# Substitutions in a minibinder against Ecm15p

The binder covered a mixed surface on Ecm15p (ExtraCellular Mutant) from Desulfurella, made up of helix faces, neighbouring strands and their connecting loops. Aliphatic side chains and prolines lay there among small polar residues and a few basic ones. The binder was a helical miniprotein of 76 residues.

Target sequence: MAVCGITVIPIGTSSPSVSACIAKVVSLIKESSFKVMPTPIGTAIEGELEEILKLIPKVRDTIYSEGLNRVVMNVYIDERNDKQLTLKGKMESLENKLGGKV

Starting binder sequence: SMADVDARQFLPQFRGAGLSLKEALEILQQRRGVHEILKAASKPGSEDSKLYQAVIEMLDKIMARVRELIKRFPNQ

Co-folded model of the target and the binder:
Amino acid sequence: MAVCGITVIPIGTSSPSVSACIAKVVSLIKESSFKVMPTPIGTAIEGELEEILKLIPKVRDTIYSEGLNRVVMNVYIDERNDKQLTLKGKMESLENKLGGKV
Amino acid sequence: SMADVDARQFLPQFRGAGLSLKEALEILQQRRGVHEILKAASKPGSEDSKLYQAVIEMLDKIMARVRELIKRFPNQ
């Protein structure tokens, strides 16, 4: 089990449809069997690494189907073989760093 | 502030794509729009709606910090 972050940076036009295009990408990922969490710069995903990696070309295809011709994707992978990572633990650490209500 | 920590964690991903601070701000504004769309499509008061709102608030803090960095380093 891995915790991955997928950041999608479409390159080209700044038309209003870019936000809608990225929202379709987030919805595609959320409709998967994975546990997902929205983040400011992408989507955090908990699942089997090999299955998460299959999302990458689907994300690319969604971006191209909306008429964009270039995309940069950053994929962050955090996995360990001695314990199971969870999105809940990662989000709690981020909230503590924000200095919010504790 | 905590916005400084968030910016330091997320800006390298945009800088790795070759984006200036102003271009990174534009992308952050687009991502805020994404989460407004997702929130509007979600059931009011749901866990999803709350998560999207929390992301919007984090984005506003990060964007405020990026705007300050742009003022201090306008050619970056």

All structures and effects on binding described here were computed, and however reasonable they seem, none was measured. Each candidate was made from the incumbent, the best design up to that point, and ranked against it.

## 1. Phenylalanine 10 to tryptophan

The first candidate changed phenylalanine 10 to tryptophan in binder helix 1. The starting design could not be placed reliably on the target, so Phe10 had no assignable contacts. The substitution was predicted to be harmless but of no benefit, and it was not kept. Trp10 lay against target Ile41, a contact that apparently offered too little to set the candidate apart.

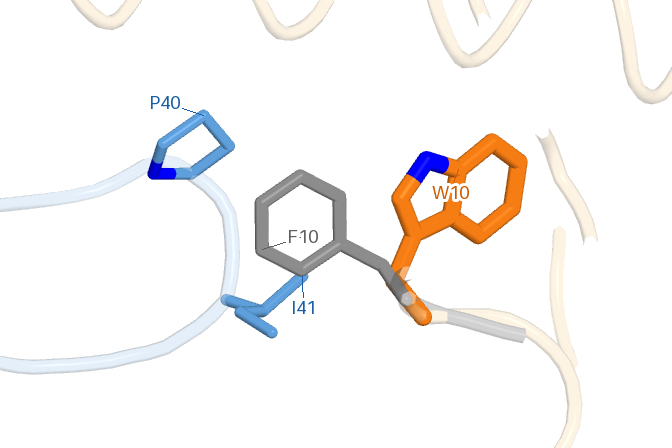
Phenylalanine 10 to tryptophan, with the old side chain in gray, the new one in orange, and target Pro40 and Ile41 in blue. Only one of the repeated predictions is pictured each time, with dashes for its possible hydrogen bonds; the text follows the consensus of the predictions, so the two can differ.

## 2. Glutamine 13 to isoleucine

One turn along helix 1, the next substitution took glutamine 13 to isoleucine; the partners of Gln13 were likewise unknown. By the model, this candidate was far more likely to bind, and it became the incumbent. Ile13 packed against Asn74 on a target strand. A branched, nonpolar side chain probably covered the strand surface better than a flexible amide, which is costly to remove from water.

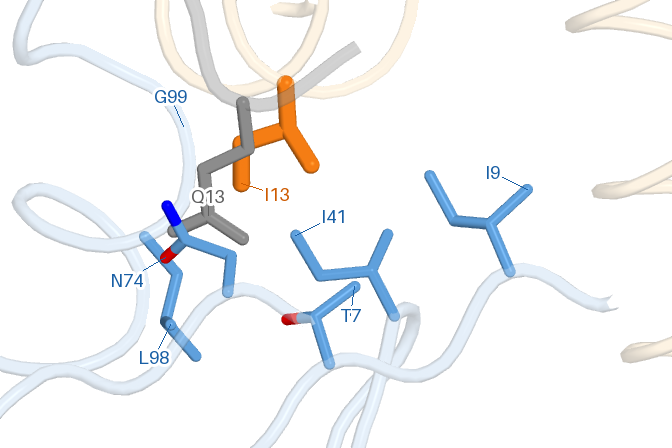
Glutamine 13 to isoleucine, shown with target residues including Thr7, Ile9, Ile41 and Asn74.

## 3. Leucine 28 to tyrosine

In binder helix 2, changing leucine 28 to tyrosine replaced a residue that only grazed target Ile41. The substitution was expected to reduce affinity and was dropped. Tyr28 engaged Ile41 no better, and the binder shifted. Binder Ile37 reached target Ser19 and Ala20, and the hydrogen bond from binder Gln30 to Ser19 was rearranged, but binder Ala17 and Arg31 left target Val72 and Ile22, respectively. Accommodating the ring may have cost more than the new packing returned.

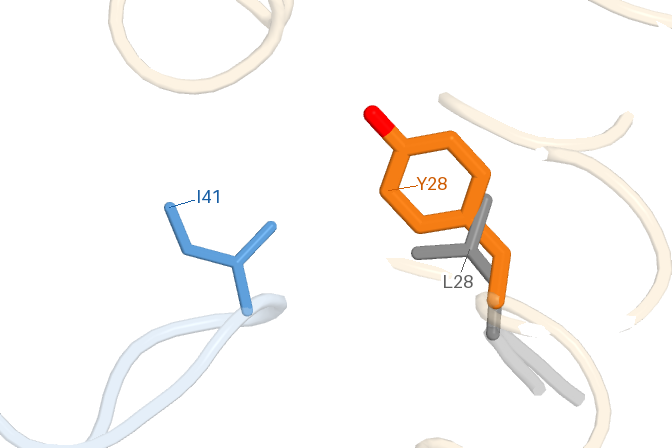
Leucine 28 to tyrosine beside target Ile41.

## 4. Glutamine 9 to isoleucine

This candidate changed glutamine 9 to isoleucine in helix 1, where Gln9 had brushed target Leu98. The change was predicted to be very harmful, and the incumbent stood. The binder no longer had a dependable position on the target. The marginal contact made by Gln9 did not explain so large an effect.

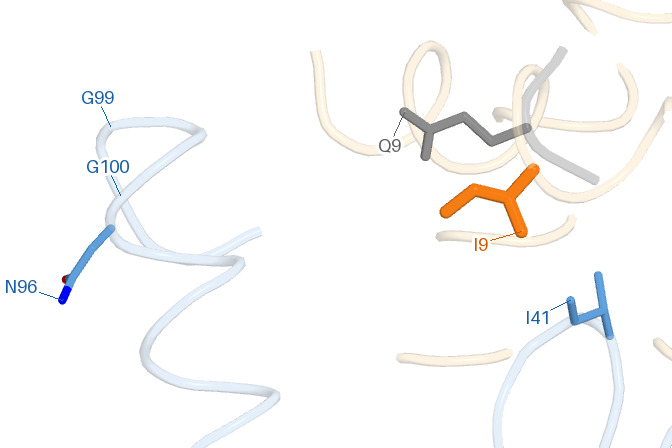
Glutamine 9 to isoleucine, with target Ile41, Asn96, Gly99 and Gly100.

## 5. Valine 34 to alanine

Changing valine 34 to alanine trimmed a helix 2 side chain that rested on Ile22 and Ala23 of a target helix. This was expected to enhance affinity, and Ala34 was carried forward. The alanine kept both partners and added target Ser19 as the binder moved. Binder Ile37 met target Ser19 and Ala20, and the backbone of binder Gln30 formed a hydrogen bond with Ser19. The smaller side chain probably let the two helices sit closer together.

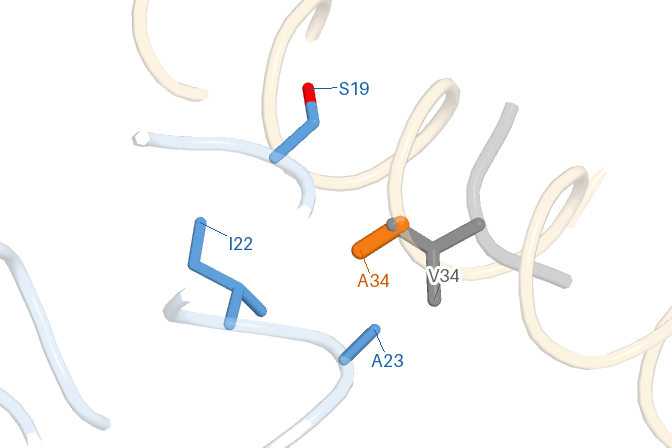
Valine 34 to alanine opposite target Ser19, Ile22 and Ala23.

## 6. Glutamine 9 to alanine and alanine 34 to threonine

Two substitutions came together: glutamine 9 to alanine and alanine 34 to threonine. Gln9 had no consistent partner in the incumbent, whereas Ala34 touched target Ser19, Ile22 and Ala23. The model rated the candidate much less likely to bind, so neither was retained.

Ala9 also lacked a steady partner. Thr34 preserved the packing and formed a hydrogen bond to the Ser19 backbone, but binder Arg31 lost its bond to the backbone of target Thr39, and binder Tyr52 left target Lys30. Threonine, branched like valine, may have crowded the helices, although the loss of Gln9 could equally have been responsible.

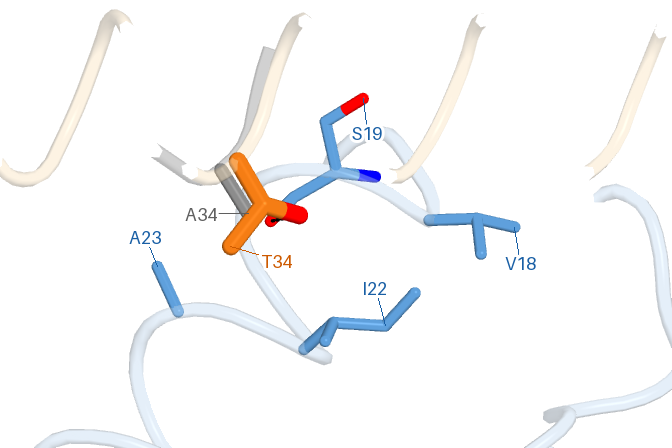
Alanine 34 to threonine, with target Val18, Ser19, Ile22 and Ala23.

## 7. Glutamine 30 to aspartate

The substitution of glutamine 30 to aspartate put a charge on helix 2, where Gln30 contacted target Val18 and bonded through its backbone to target Ser19. Expected affinity was about the same, leaving the incumbent in place. Asp30 reproduced both interactions, consistent with a hydrogen bond that required no particular side chain.

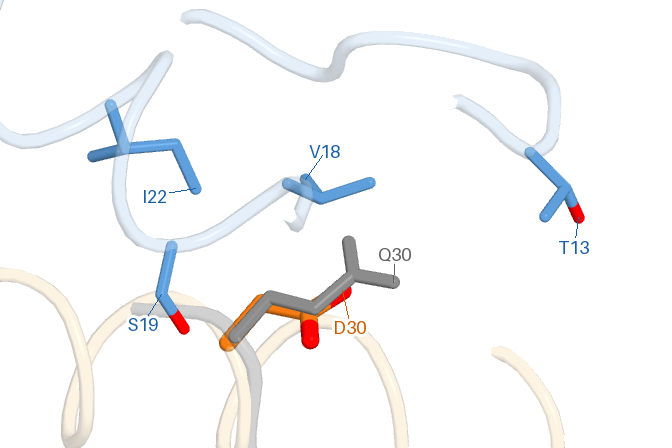
Glutamine 30 to aspartate near target Thr13, Val18, Ser19 and Ile22.

## 8. Alanine 34 to tryptophan and valine 55 to threonine

This candidate combined alanine 34 to tryptophan with valine 55 to threonine. Ala34 faced target Ser19, Ile22 and Ala23, while Val55, in binder helix 3, lay across target Pro38, Thr39 and Pro40. The pair was expected to reduce affinity sharply and was discarded. No credible bound arrangement emerged. Tryptophan was probably too large for the space between the helices, and threonine brought a hydroxyl to a largely nonpolar patch, but their effects could not be separated.

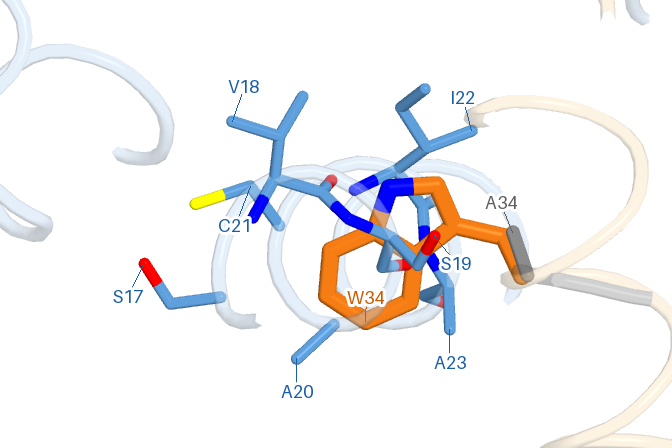
Alanine 34 to tryptophan, laid onto the earlier design's pose, with target Ser17 through Ala23.

## 9. Glutamine 30 to serine and valine 55 to isoleucine

Glutamine 30 to serine was paired with valine 55 to isoleucine. Gln30 had engaged target Val18 and Ser19, and Val55 the target stretch from Pro38 to Pro40. Together they were predicted to be helpful, and both entered the incumbent.

Each new residue kept its predecessor's contacts, while binder Tyr52 and Ile62 lost their packing on target Lys30 and Pro40, respectively. The contacts therefore did not account for the gain. Isoleucine may have covered the prolines more fully, but neither substitution was tested alone.

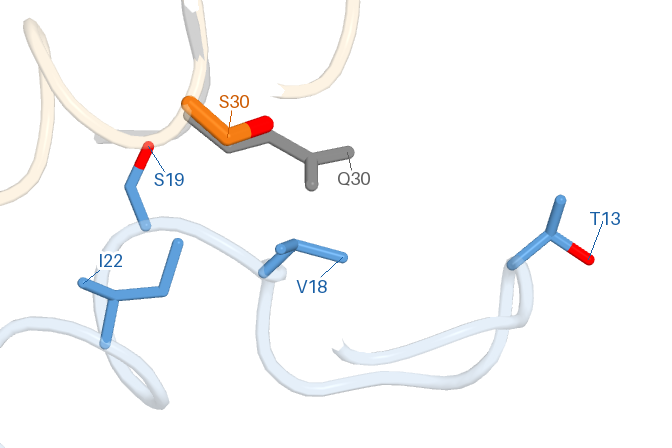
Glutamine 30 to serine alongside target Thr13, Val18, Ser19 and Ile22.

## 10. Arginine 31 to leucine

The next candidate changed arginine 31 to leucine in helix 2. Arg31 lay against target Ile22 and Ile41 and formed hydrogen bonds to the backbone of target Thr39 and Pro40. Binding became far less likely, by the model, and the arginine stayed. The variant could not be positioned with confidence. Leucine offered nonpolar surface but lacked the reach and hydrogen bond donors with which arginine probably anchored the binder.

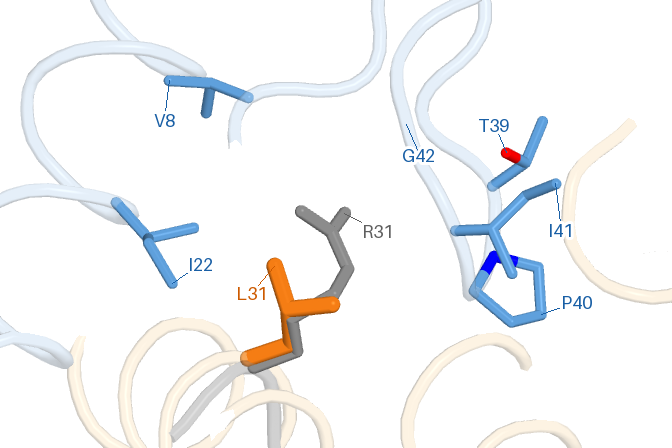
Arginine 31 to leucine, superimposed on the earlier design's pose, with target Val8, Ile22 and Thr39 through Gly42.

## 11. Isoleucine 27 to threonine

Changing isoleucine 27 to threonine placed a smaller, more polar residue where helix 2 met target Ile9. The prediction was neutral, and the incumbent was retained. Thr27 scarcely reached Ile9. Binder Met2 left target Leu98 and binder Arg31 lost its bond to target Thr39, while binder Phe14 gained contact with target Ile41, which may have offset those losses.

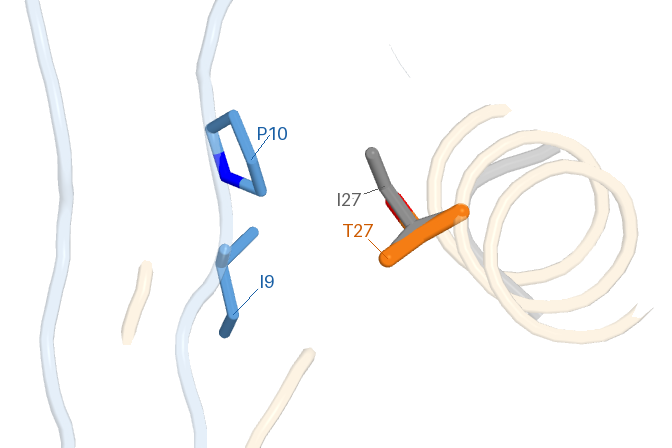
Isoleucine 27 to threonine next to target Ile9 and Pro10.

## 12. Leucine 51 to glutamate

In helix 3, leucine 51 to glutamate replaced a side chain resting on target Met37 and Pro38. The candidate was about as likely to bind as the incumbent, by the model, and was not adopted. Glu51 kept Pro38 and formed a salt bridge with target Lys30. It gave up Met37, however, and binder Met2 and Ile55 parted from target Leu98 and Pro40, respectively. The charge pair seemed only to balance the lost packing.

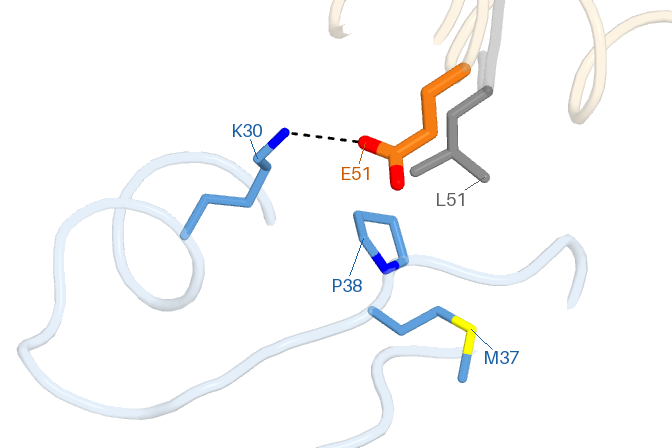
Leucine 51 to glutamate, with target Lys30, Met37 and Pro38.

## 13. Isoleucine 37 to glutamine

This candidate changed isoleucine 37 to glutamine in helix 2, where Ile37 touched target Ser19 and Ala23. Predicted to be harmless but no better, it was set aside. Gln37 only skimmed Ser19, Ala20 and Ala23, while binder Tyr52 regained its packing on target Lys30. These small target residues probably buried little of either side chain.

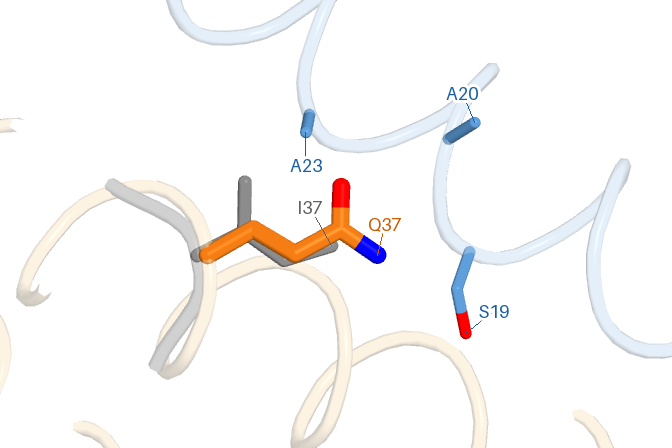
Isoleucine 37 to glutamine facing target Ser19, Ala20 and Ala23.

## 14. Phenylalanine 14 to alanine

Changing phenylalanine 14 to alanine removed a helix 1 ring that lay on target Ile9. The substitution was expected to enhance affinity, and the candidate became the incumbent. Ala14 had little contact with Ile9, but binder Phe10 now settled on target Thr7 and Ile9, and binder Gln9 on target Ile41. Removing the ring apparently made room for its neighbours to fit the surface.

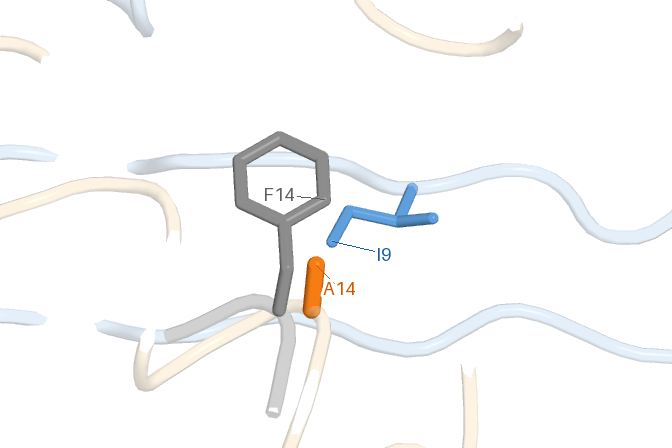
Phenylalanine 14 to alanine beside target Ile9.

## 15. Leucine 59 to tyrosine

The substitution of leucine 59 to tyrosine enlarged a helix 3 residue in contact with target Pro40. It was predicted to be strongly harmful, and Leu59 remained. Tyr59 still touched Pro40 and formed a hydrogen bond to its backbone. Binder Arg31 added bonds to the backbone of target Val8 and Ile41, and binder Ile37 reached target Ala20.

In helix 1, however, Met2 lost target Leu94 and Val102, and Phe10 lost target Thr7. The ring may have tilted the binder, sacrificing packing that the added hydrogen bonds could not replace.

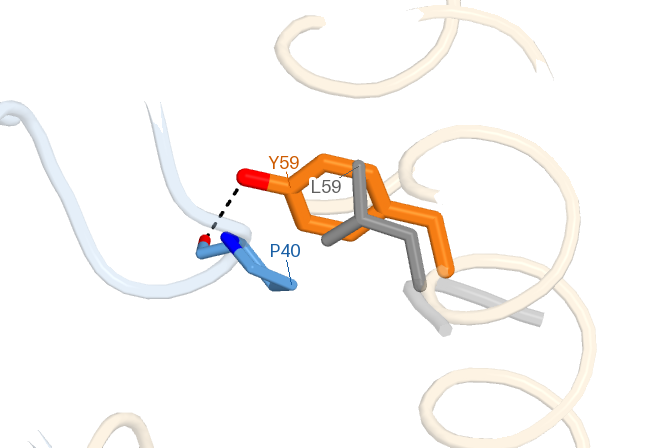
Leucine 59 to tyrosine against target Pro40.

## 16. Serine 30 to alanine

Changing serine 30 to alanine removed the hydroxyl from a helix 2 residue that touched target Val18 and bonded through its backbone to target Ser19. No appreciable change in affinity was expected, and Ser30 was kept. Ala30 made the same contacts, again suggesting that the backbone mattered more here than the side chain.

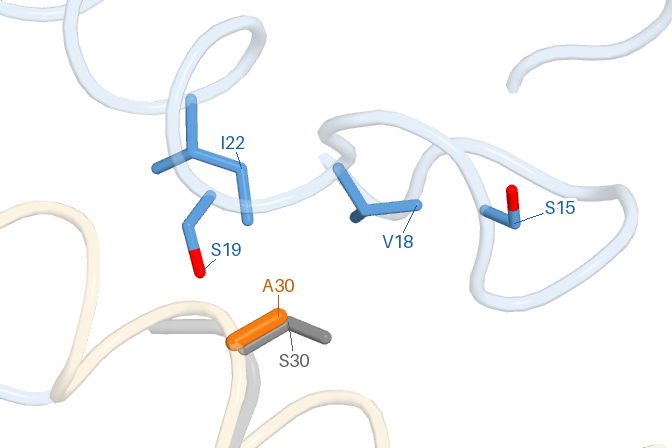
Serine 30 to alanine, with target Ser15, Val18, Ser19 and Ile22.

## The best design and what the predictions favored

Candidate 14 ranked best overall. It carried glutamine 13 to isoleucine, phenylalanine 14 to alanine, glutamine 30 to serine, valine 34 to alanine and valine 55 to isoleucine. By the model, it was far more likely to bind than the starting design, and its interface was predicted with confidence.

Final binder sequence: SMADVDARQFLPIARGAGLSLKEALEILQSRRGAHEILKAASKPGSEDSKLYQAIIEMLDKIMARVRELIKRFPNQ

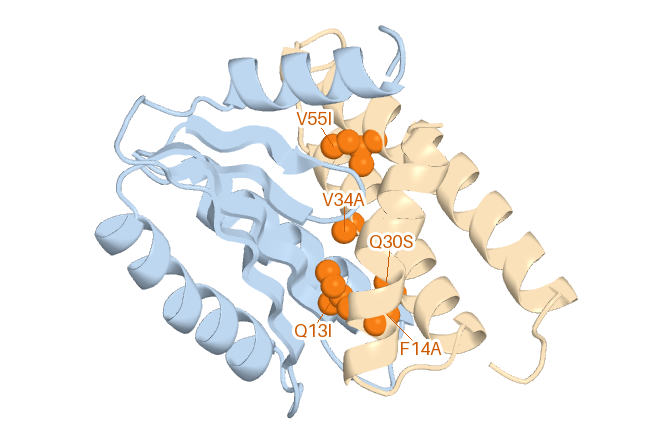
The whole final complex, with the target in pale blue, the binder in pale orange, and side chains that differ from the start as orange spheres.

On binder helix 1, the predictions favored a nonpolar isoleucine at position 13 against target Thr7 and Asn74. They also favored a small residue at 14, which left Phe10 covering target Thr7, Ile9 and Ile41. Binder Met2 extended the interface to target Leu94, Leu98 and Val102.

On helix 2, they favored arginine at 31 to bond with the backbone of target Thr39 and Pro40, and alanine at 34 to fit against the target helix. On helix 3, the preferred design laid nonpolar Leu51, Ile55, Met58, Leu59 and Ile62 along target Met37 to Pro40, while binder Asp48 and Tyr52 offered target Lys30 a salt bridge and a hydrogen bond. Binder positions 27, 30, 37 and 51 tolerated the polar or charged replacements tried.

The predictions argued against replacing Arg31 or Gln9, against tyrosine at 28 or 59, and, less certainly, against anything larger than alanine at 34. Overall, they favored closely fitting nonpolar side chains around the arginine anchor, with small residues where the binder approached the target most tightly.